Side-chain swaps in a minibinder against a SpoVT-AbrB domain-containing protein

The target was a SpoVT-AbrB domain-containing protein with the sequence: MVVEAFSKVTTNYVVTIPTAIRKAYPMTMGDIMRVSIAKNGNEPALKLVKAYARVSPTRVLSVDPQNAERPLQFEFEDFATVSRNYRMKIPAKLLRHFPVSPGDIVKFIYDENEKVIKVIRSQ

The starting minibinder had the sequence: QEDEEEAAEMEFFPFAQRFARALIKYEAALESGSPSAEEEREFRRAWQEYNRQFRKMLEREEEEEEEEQ

Predicted starting complex, target first:
């Protein structure tokens, strides 16, 4: 099953993770996402995967600690956290490769088979 | 209103990002040997500051729930 939903980019490059997406890909305040530059066809995209889950006020766990891609790829990856309102800031270094402006609409796509969230630009 | 909430989030986001960057470096050092004293101190500082900011975010949620009543 594929879930799609839209969000608007704020003046500080913050996006809200749509309710339909977070119901399909559970997350809580304080979770830390690994955000990577990716492709959707020939178009730039962001790939979001939960890197660290907050399991208590004093503890976080690596979601996939044995993944071979543990180091951040220089200039193509960064971390972003999920706020209490399920919002996240697009990391500034990634905007060169995923150019959006305040007011733009982005589409969140979650495919249950891939188990990652993709974000693409929308008109 | 939304600007005030976003301003609070913008204060929180850098601490979480700093912590995540410090954590991945600390984990890499553990895999390749042992972390330096500097890496361990940075990880602990970043963890403490992130947890302090996380608690502030929780307190804001509690205040908002009271106002809605």
């Amino acid at each position: 099953m594929v879930v799609e939903a839209f969000s608007k980019v704020t003046t500080n490059y913050v996006v809200t993770i749509p309710t339909a997406i977070r119901k399909a890909y559970p997350m809580t305040m304080g979770d830390i996402m690994r955000v990577s530059i990716a492709k959707n066809g020939n178009e730039p995209a962001l790939k979001l995967v939960k890197a660290y889950a907050r399991v208590s006020p004093t503890r976080v766990l690596s979601v996939d600690p044995q993944n071979a891609e543990r180091p951040l790829q220089f200039e193509f990856e960064d971390f972003a956290t999920v706020s209490r309102n399920y919002r996240m800031k697009i990391p500034a270094k990634l905007l060169r490769h995923f150019p959006v402006s305040p007011g733009d609409i982005v589409k969140f796509i979650y495919d249950e088979n891939e188990k990652v969230i993709k974000v693409i630009r929308s008109q | 209103q939304e600007d005030e909430e976003e301003a609070a989030e913008m204060e929180f986001f850098p601490f979480a990002q700093r912590f995540a960057r410090a954590l991945i470096k600390y984990e890499a050092a553990l895999e390749s040997g042992s972390p330096s004293a500097e890496e361990e101190r940075e990880f602990r500082r970043a963890w403490q500051e992130y947890n302090r900011q996380f608690r502030k975010m929780l307190e804001r949620e509690e205040e908002e729930e009271e106002e809605e009543q």

Every structure and every verdict on binding came from computational prediction rather than measurement.

The first mutant carried E9K/R21Q/F54I, and its predicted affinity fell relative to the starting design, which remained the current lead. Neither could be placed reliably on the target, so contacts offered no explanation.

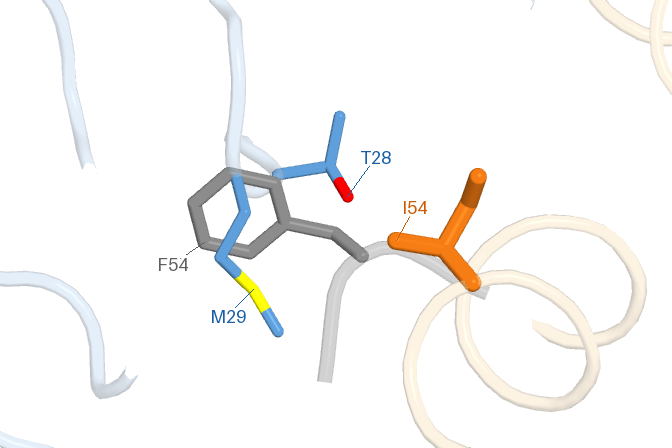
F54I near target Thr28 and Met29, with the earlier binder overlaid on the new pose, the old side chain gray, the new one orange and target residues blue. Throughout, dashed lines are the polar contacts of just the one model drawn; the text counts only contacts that most of the models share.

Relative to the lead, F54E made a poorer predicted binder. It replaced an aromatic ring in the binder's second helix with an acid, but again no dependable model showed why this hurt.

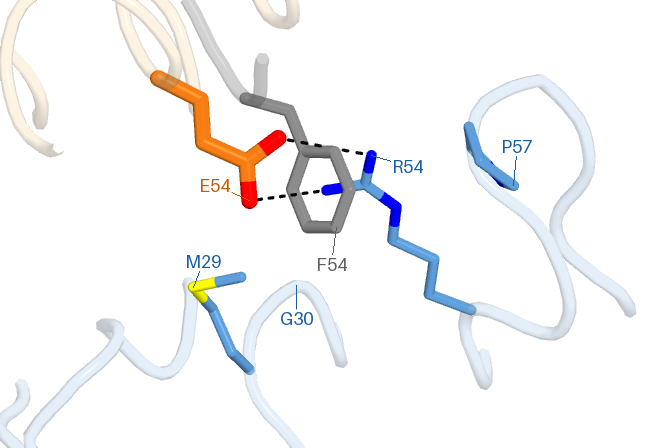
F54E beside target Met29, Arg54 and Pro57.

Judged against the lead, E6D/E9L/L58N diminished predicted binding. The binder's position remained unresolved, and no single swap could be blamed.

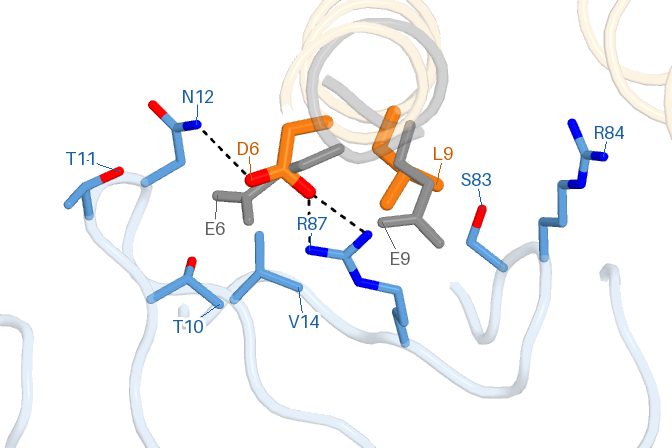
E6D/E9L near target Thr10, Asn12, Ser83 and Arg87.

With I24H on the binder, predicted affinity increased, and a well-defined complex emerged. The new histidine, in the first helix, hydrogen-bonded to the backbone of target Asn67 and Arg70 and nestled against Pro71, Leu72 and Phe79, while its own backbone bonded to target Tyr52. An imidazole can both pack and form directional bonds, whereas an isoleucine side chain can only pack, which may explain why the binder settled. This mutant became the current lead.

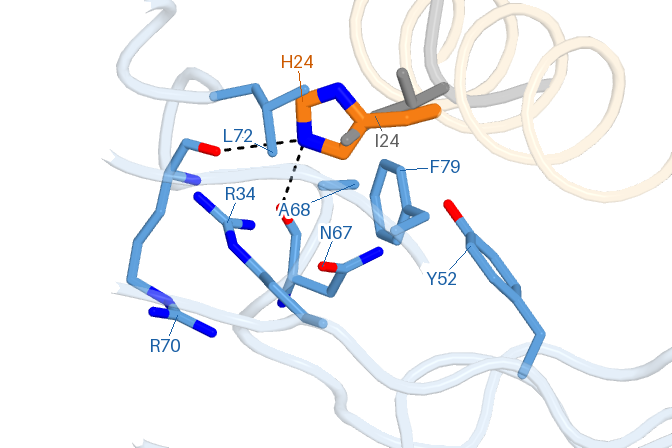
I24H among target Tyr52, Asn67, Arg70 and Phe79.

Compared with this lead, L23I made a far poorer predicted binder. Binder Leu23 had rested against target Tyr52, but the mutant had no reliable placement. Isoleucine is the same size, so its branching near the backbone probably suited that contact, or the helix, less well.

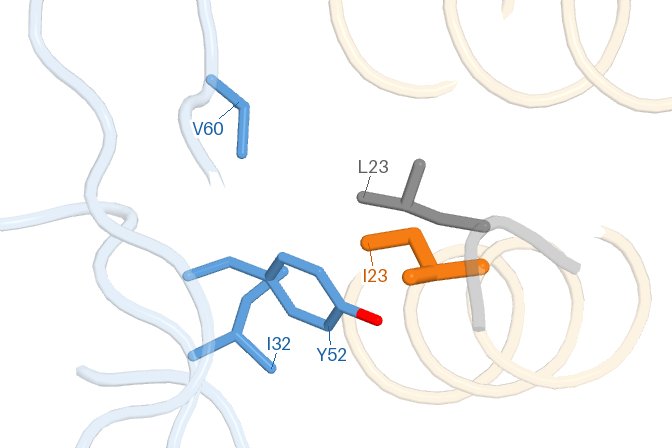
L23I overlaid on the earlier pose, near target Ile32, Tyr52 and Val60.

A28F conferred essentially no change in predicted binding and was not kept. Binder Ala28 had only grazed target Ala68, whereas the ring lay along target Glu69, Arg70 and Pro71. Losses elsewhere, including contacts from binder His24 and Glu27 to target Tyr52, may have offset the added surface.

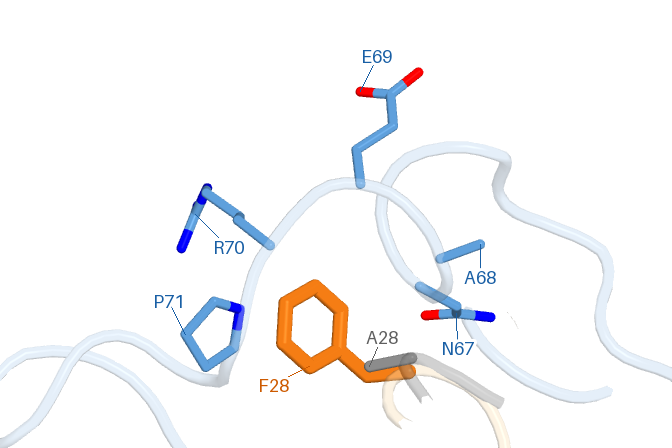
A28F beside target Glu69, Arg70 and Pro71.

For the Y50F mutant, computed affinity dropped below that of the lead. Binder Tyr50 had hydrogen-bonded to target Arg54 and the backbone of Gly30, while phenylalanine found no lasting contact. In this setting the hydroxyl seemed to hold the ring against the target.

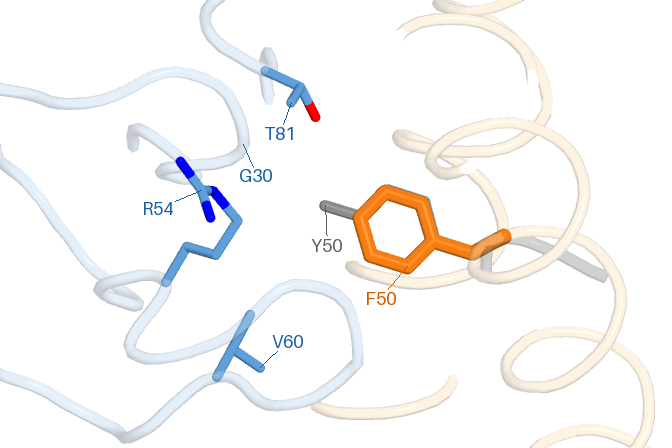
Y50F near target Gly30 and Arg54.

Relative to the lead, A20G/L23G/F54Y made a much poorer predicted binder, with no settled pose. On the binder, Ala20 had touched target Ile32 and Phe79, Leu23 had met target Tyr52, and Phe54 had lain against target Met29, Arg54 and Pro57. Glycines remove packing surface and loosen helices, a plausible cause, although the swaps were not separated.

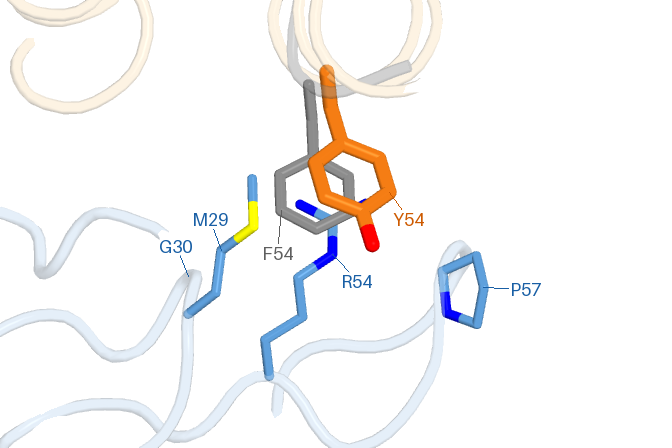
F54Y overlaid on the earlier pose, near target Met29, Arg54 and Pro57.

E9A/F19D/A20M sharply diminished predicted binding and also left the complex undefined. Binder Glu9 had formed a salt bridge with target Arg87, and binder Phe19 had covered target Ile32 and Val60. Removing the bridging charge, bringing an acid to that hydrophobic patch and crowding the space around binder Ala20 could each have contributed.

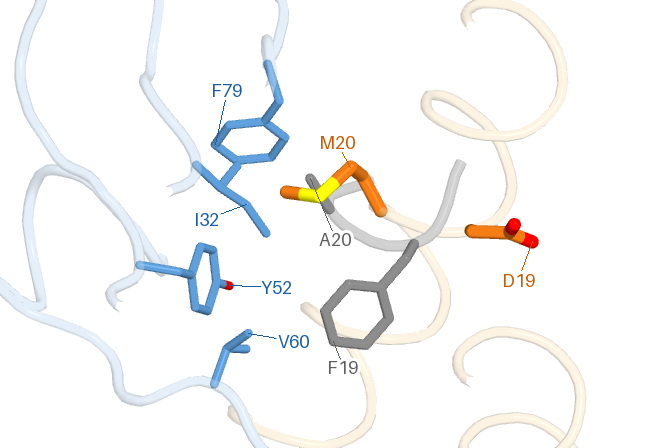
F19D/A20M near target Ile32, Val60 and Phe79.

With E6A/Q17G/A28S, predicted affinity fell far below the lead's, and the binder's placement became uncertain. Binder Glu6 had hydrogen-bonded to target Thr10 and Asn12, and binder Gln17 to target Asp78 and the backbone of Phe79. Losing these polar side chains probably mattered more than altering the marginal contact of binder Ala28.

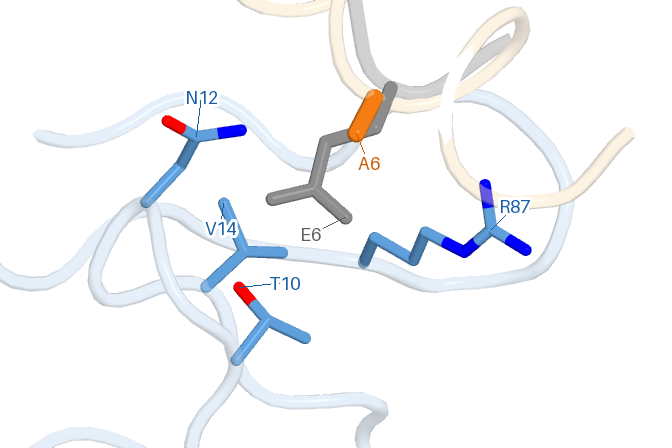
E6A near target Thr10, Asn12, Val14 and Arg87.

Relative to the lead, A28F/Y50F/F54Y made a better predicted binder. Binder Phe28 again spread over target Glu69, Arg70 and Pro71. Binder Phe50, lacking the old hydrogen bonds, now sat against target Val55, Ser56 and Pro57, and binder Tyr54 and Trp47 also met that proline. Since A28F alone had been neutral and Y50F unfavorable, the gain may have come from F54Y or from a joint repacking of the second helix. All three swaps joined I24H in the current lead.

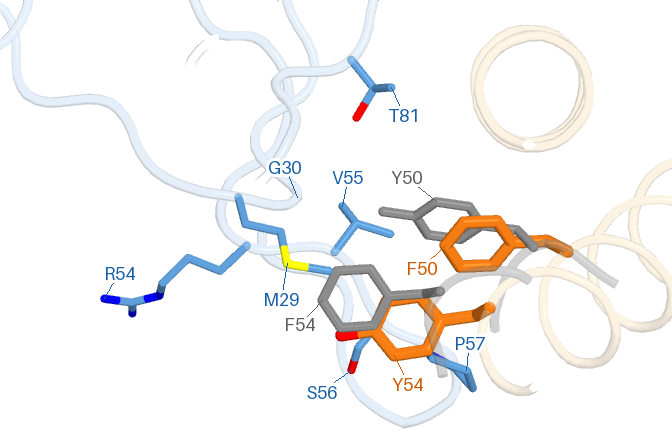
Y50F/F54Y near target Val55, Ser56 and Pro57.

Judged against the new lead, A20I/R21E/F28S greatly weakened predicted binding and gave no trustworthy pose. Binder Arg21 had formed a salt bridge with target Asp78, which a glutamate would be expected to repel. Isoleucine may also have crowded target Ile32 and Phe79, while serine gave up the ring that had covered target Pro71.

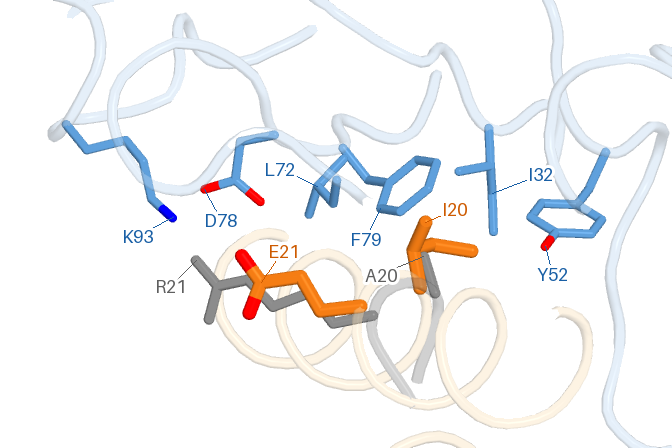
A20I/R21E overlaid on the earlier pose, near target Ile32, Asp78 and Phe79.

For F19I/E27W/W47Y, computed affinity dropped steeply, and the complex was again unresolved. In the lead, binder Phe19 had touched target Val55 and Val60, binder Glu27 had hydrogen-bonded to target Tyr52, and binder Trp47 to the backbone of target Pro57. Disturbing any of these could have been responsible.

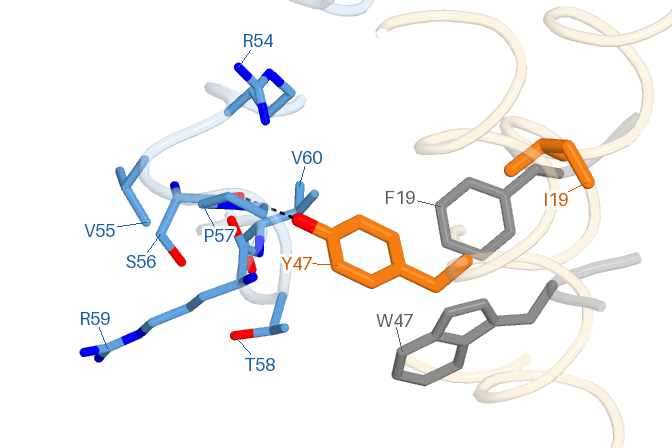
F19I/W47Y near target Val55, Pro57 and Val60.

Compared with the lead, E6T/H24V/E31R made a far poorer predicted binder. Binder Val24 still touched target Phe79 but lacked the histidine's bonds to the target backbone, and binder Thr6 no longer reached target Thr10 and Asn12. These losses apparently outweighed a new salt bridge from binder Arg31 to target Glu69.

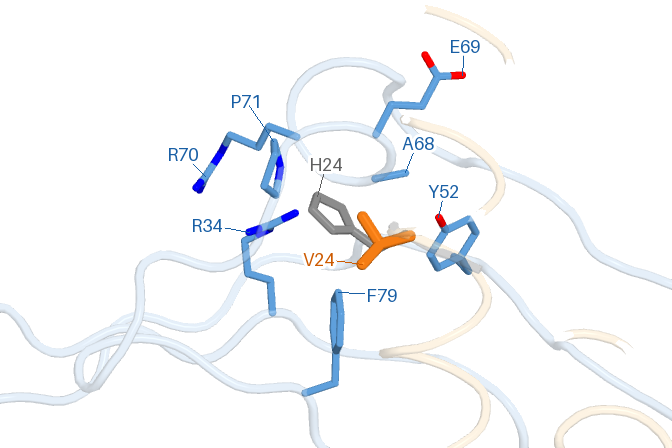
H24V near target Tyr52, Glu69 and Phe79.

L58R severely diminished predicted binding. Binder Leu58 had made no persistent target contact, and the arginine only brushed target Met29 and Pro57. The harm may have been indirect, since binder Phe50 left target Pro57 and binder Glu61 lost its salt bridge to target Arg84.

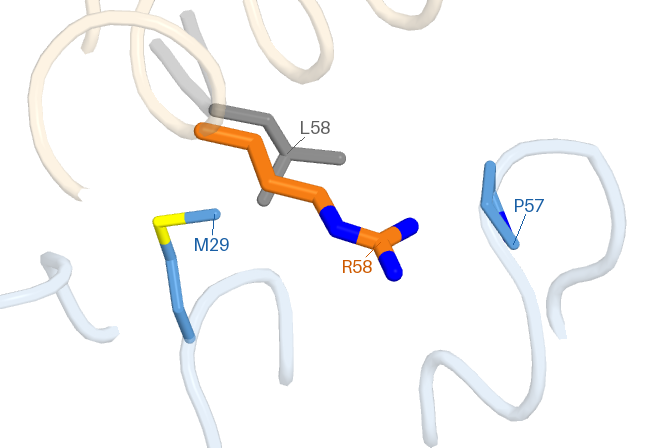
L58R near target Met29 and Pro57, with the earlier binder overlaid on the new pose.

With Q17N, predicted affinity decreased greatly, and no clear pose remained. Asparagine keeps the amide but is one methylene shorter, so it probably could not reproduce the glutamine's hydrogen bonds to target Asp78 and the Phe79 backbone.

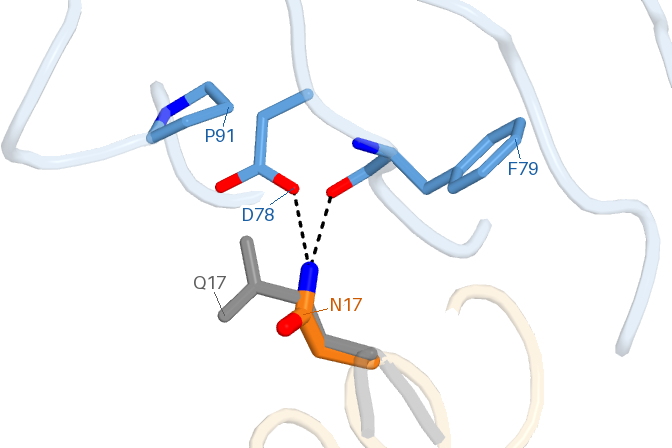
Q17N near target Asp78, Phe79 and Pro91.

Relative to the lead, F13M made a much poorer predicted binder that could not be placed with confidence. Binder Phe13 had lain across target Thr81, Ser83 and Lys89. In this background, a flexible methionine seemed an inadequate substitute for the rigid ring.

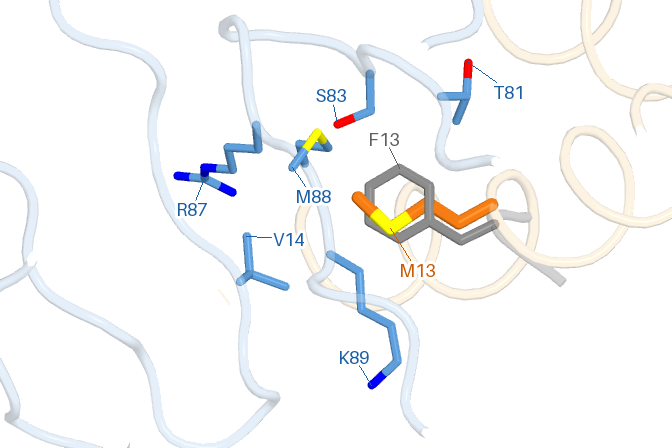
F13M near target Thr81, Ser83 and Lys89.

Judged against the same lead, F13M/A16G/E31R improved predicted binding. Binder Met13 kept the ring's partners, added target Met88 and bonded through its backbone to target Thr81. Binder Gly16 only skimmed that threonine, where alanine had pressed against it, perhaps letting the helix sit differently. Binder Arg31 turned a like-charge encounter with target Glu69 into a salt bridge. Because F13M alone had fared badly, A16G, E31R or both presumably made the difference. This mutant became the current lead.

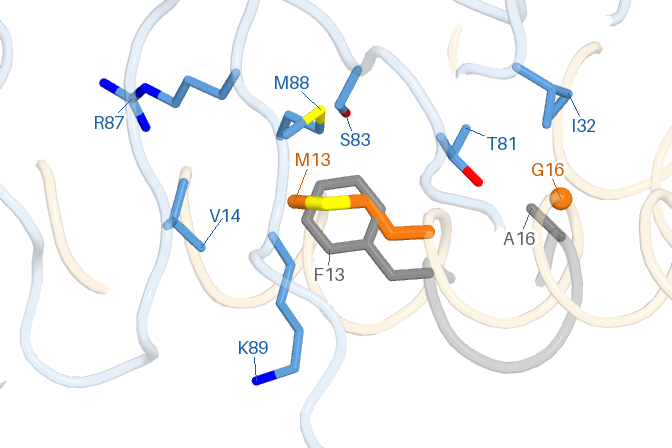
F13M/A16G near target Ile32, Thr81, Met88 and Lys89.

With E6K on that lead, predicted affinity fell sharply and the pose became unreliable. Binder Glu6 had hydrogen-bonded to target Thr10 and Asn12. A lysine side chain cannot accept such bonds, and may also have been repelled by nearby target Arg87.

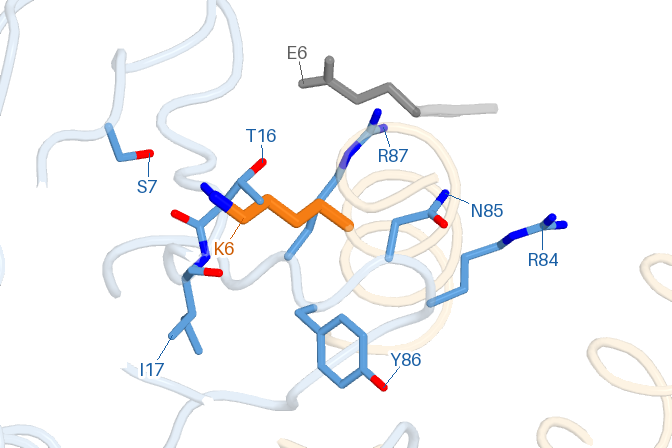
E6K overlaid on the earlier pose, near target Arg84, Asn85 and Arg87.

The best design overall therefore carried F13M/A16G/I24H/A28F/E31R/Y50F/F54Y. It was predicted to bind far better than the starting design, through a confidently modelled interface, and had the sequence: QEDEEEAAEMEFMPFGQRFARALHKYEFALRSGSPSAEEEREFRRAWQEFNRQYRKMLEREEEEEEEEQ

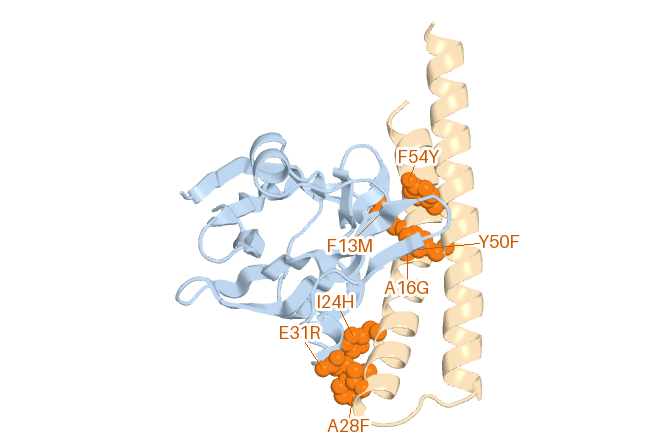
The final complex, with the target pale blue, the binder pale orange and side chains that differ from the start as orange spheres.

Taken together, the predictions favored a first helix held by polar contacts along its length. The clearest gain came from histidine at binder position 24, bonding to the backbone of target Asn67 and Arg70. The favored binder also had glutamates at 6 and 9 for target Thr10, Asn12 and Arg87, a glutamine at 17 and an arginine at 21 for target Asp78, and an arginine at 31 opposite target Glu69. Between these lay its packing residues: Phe19 on target Val60, a small Ala20 against target Ile32 and Phe79, and Leu23 on target Tyr52. On the second helix, aromatic rings at 47, 50 and 54 met the target surface around Met29, Arg54 and Pro57.

The predictions disfavored a positive charge at binder position 6 or 58, an acid at 54, a shorter amide at 17 and branching near the backbone at 23. Every replacement of binder Ala20 also fared badly, though always alongside other swaps. Binder Met13 and Phe50 were favored only in combination, each having lowered predicted binding alone.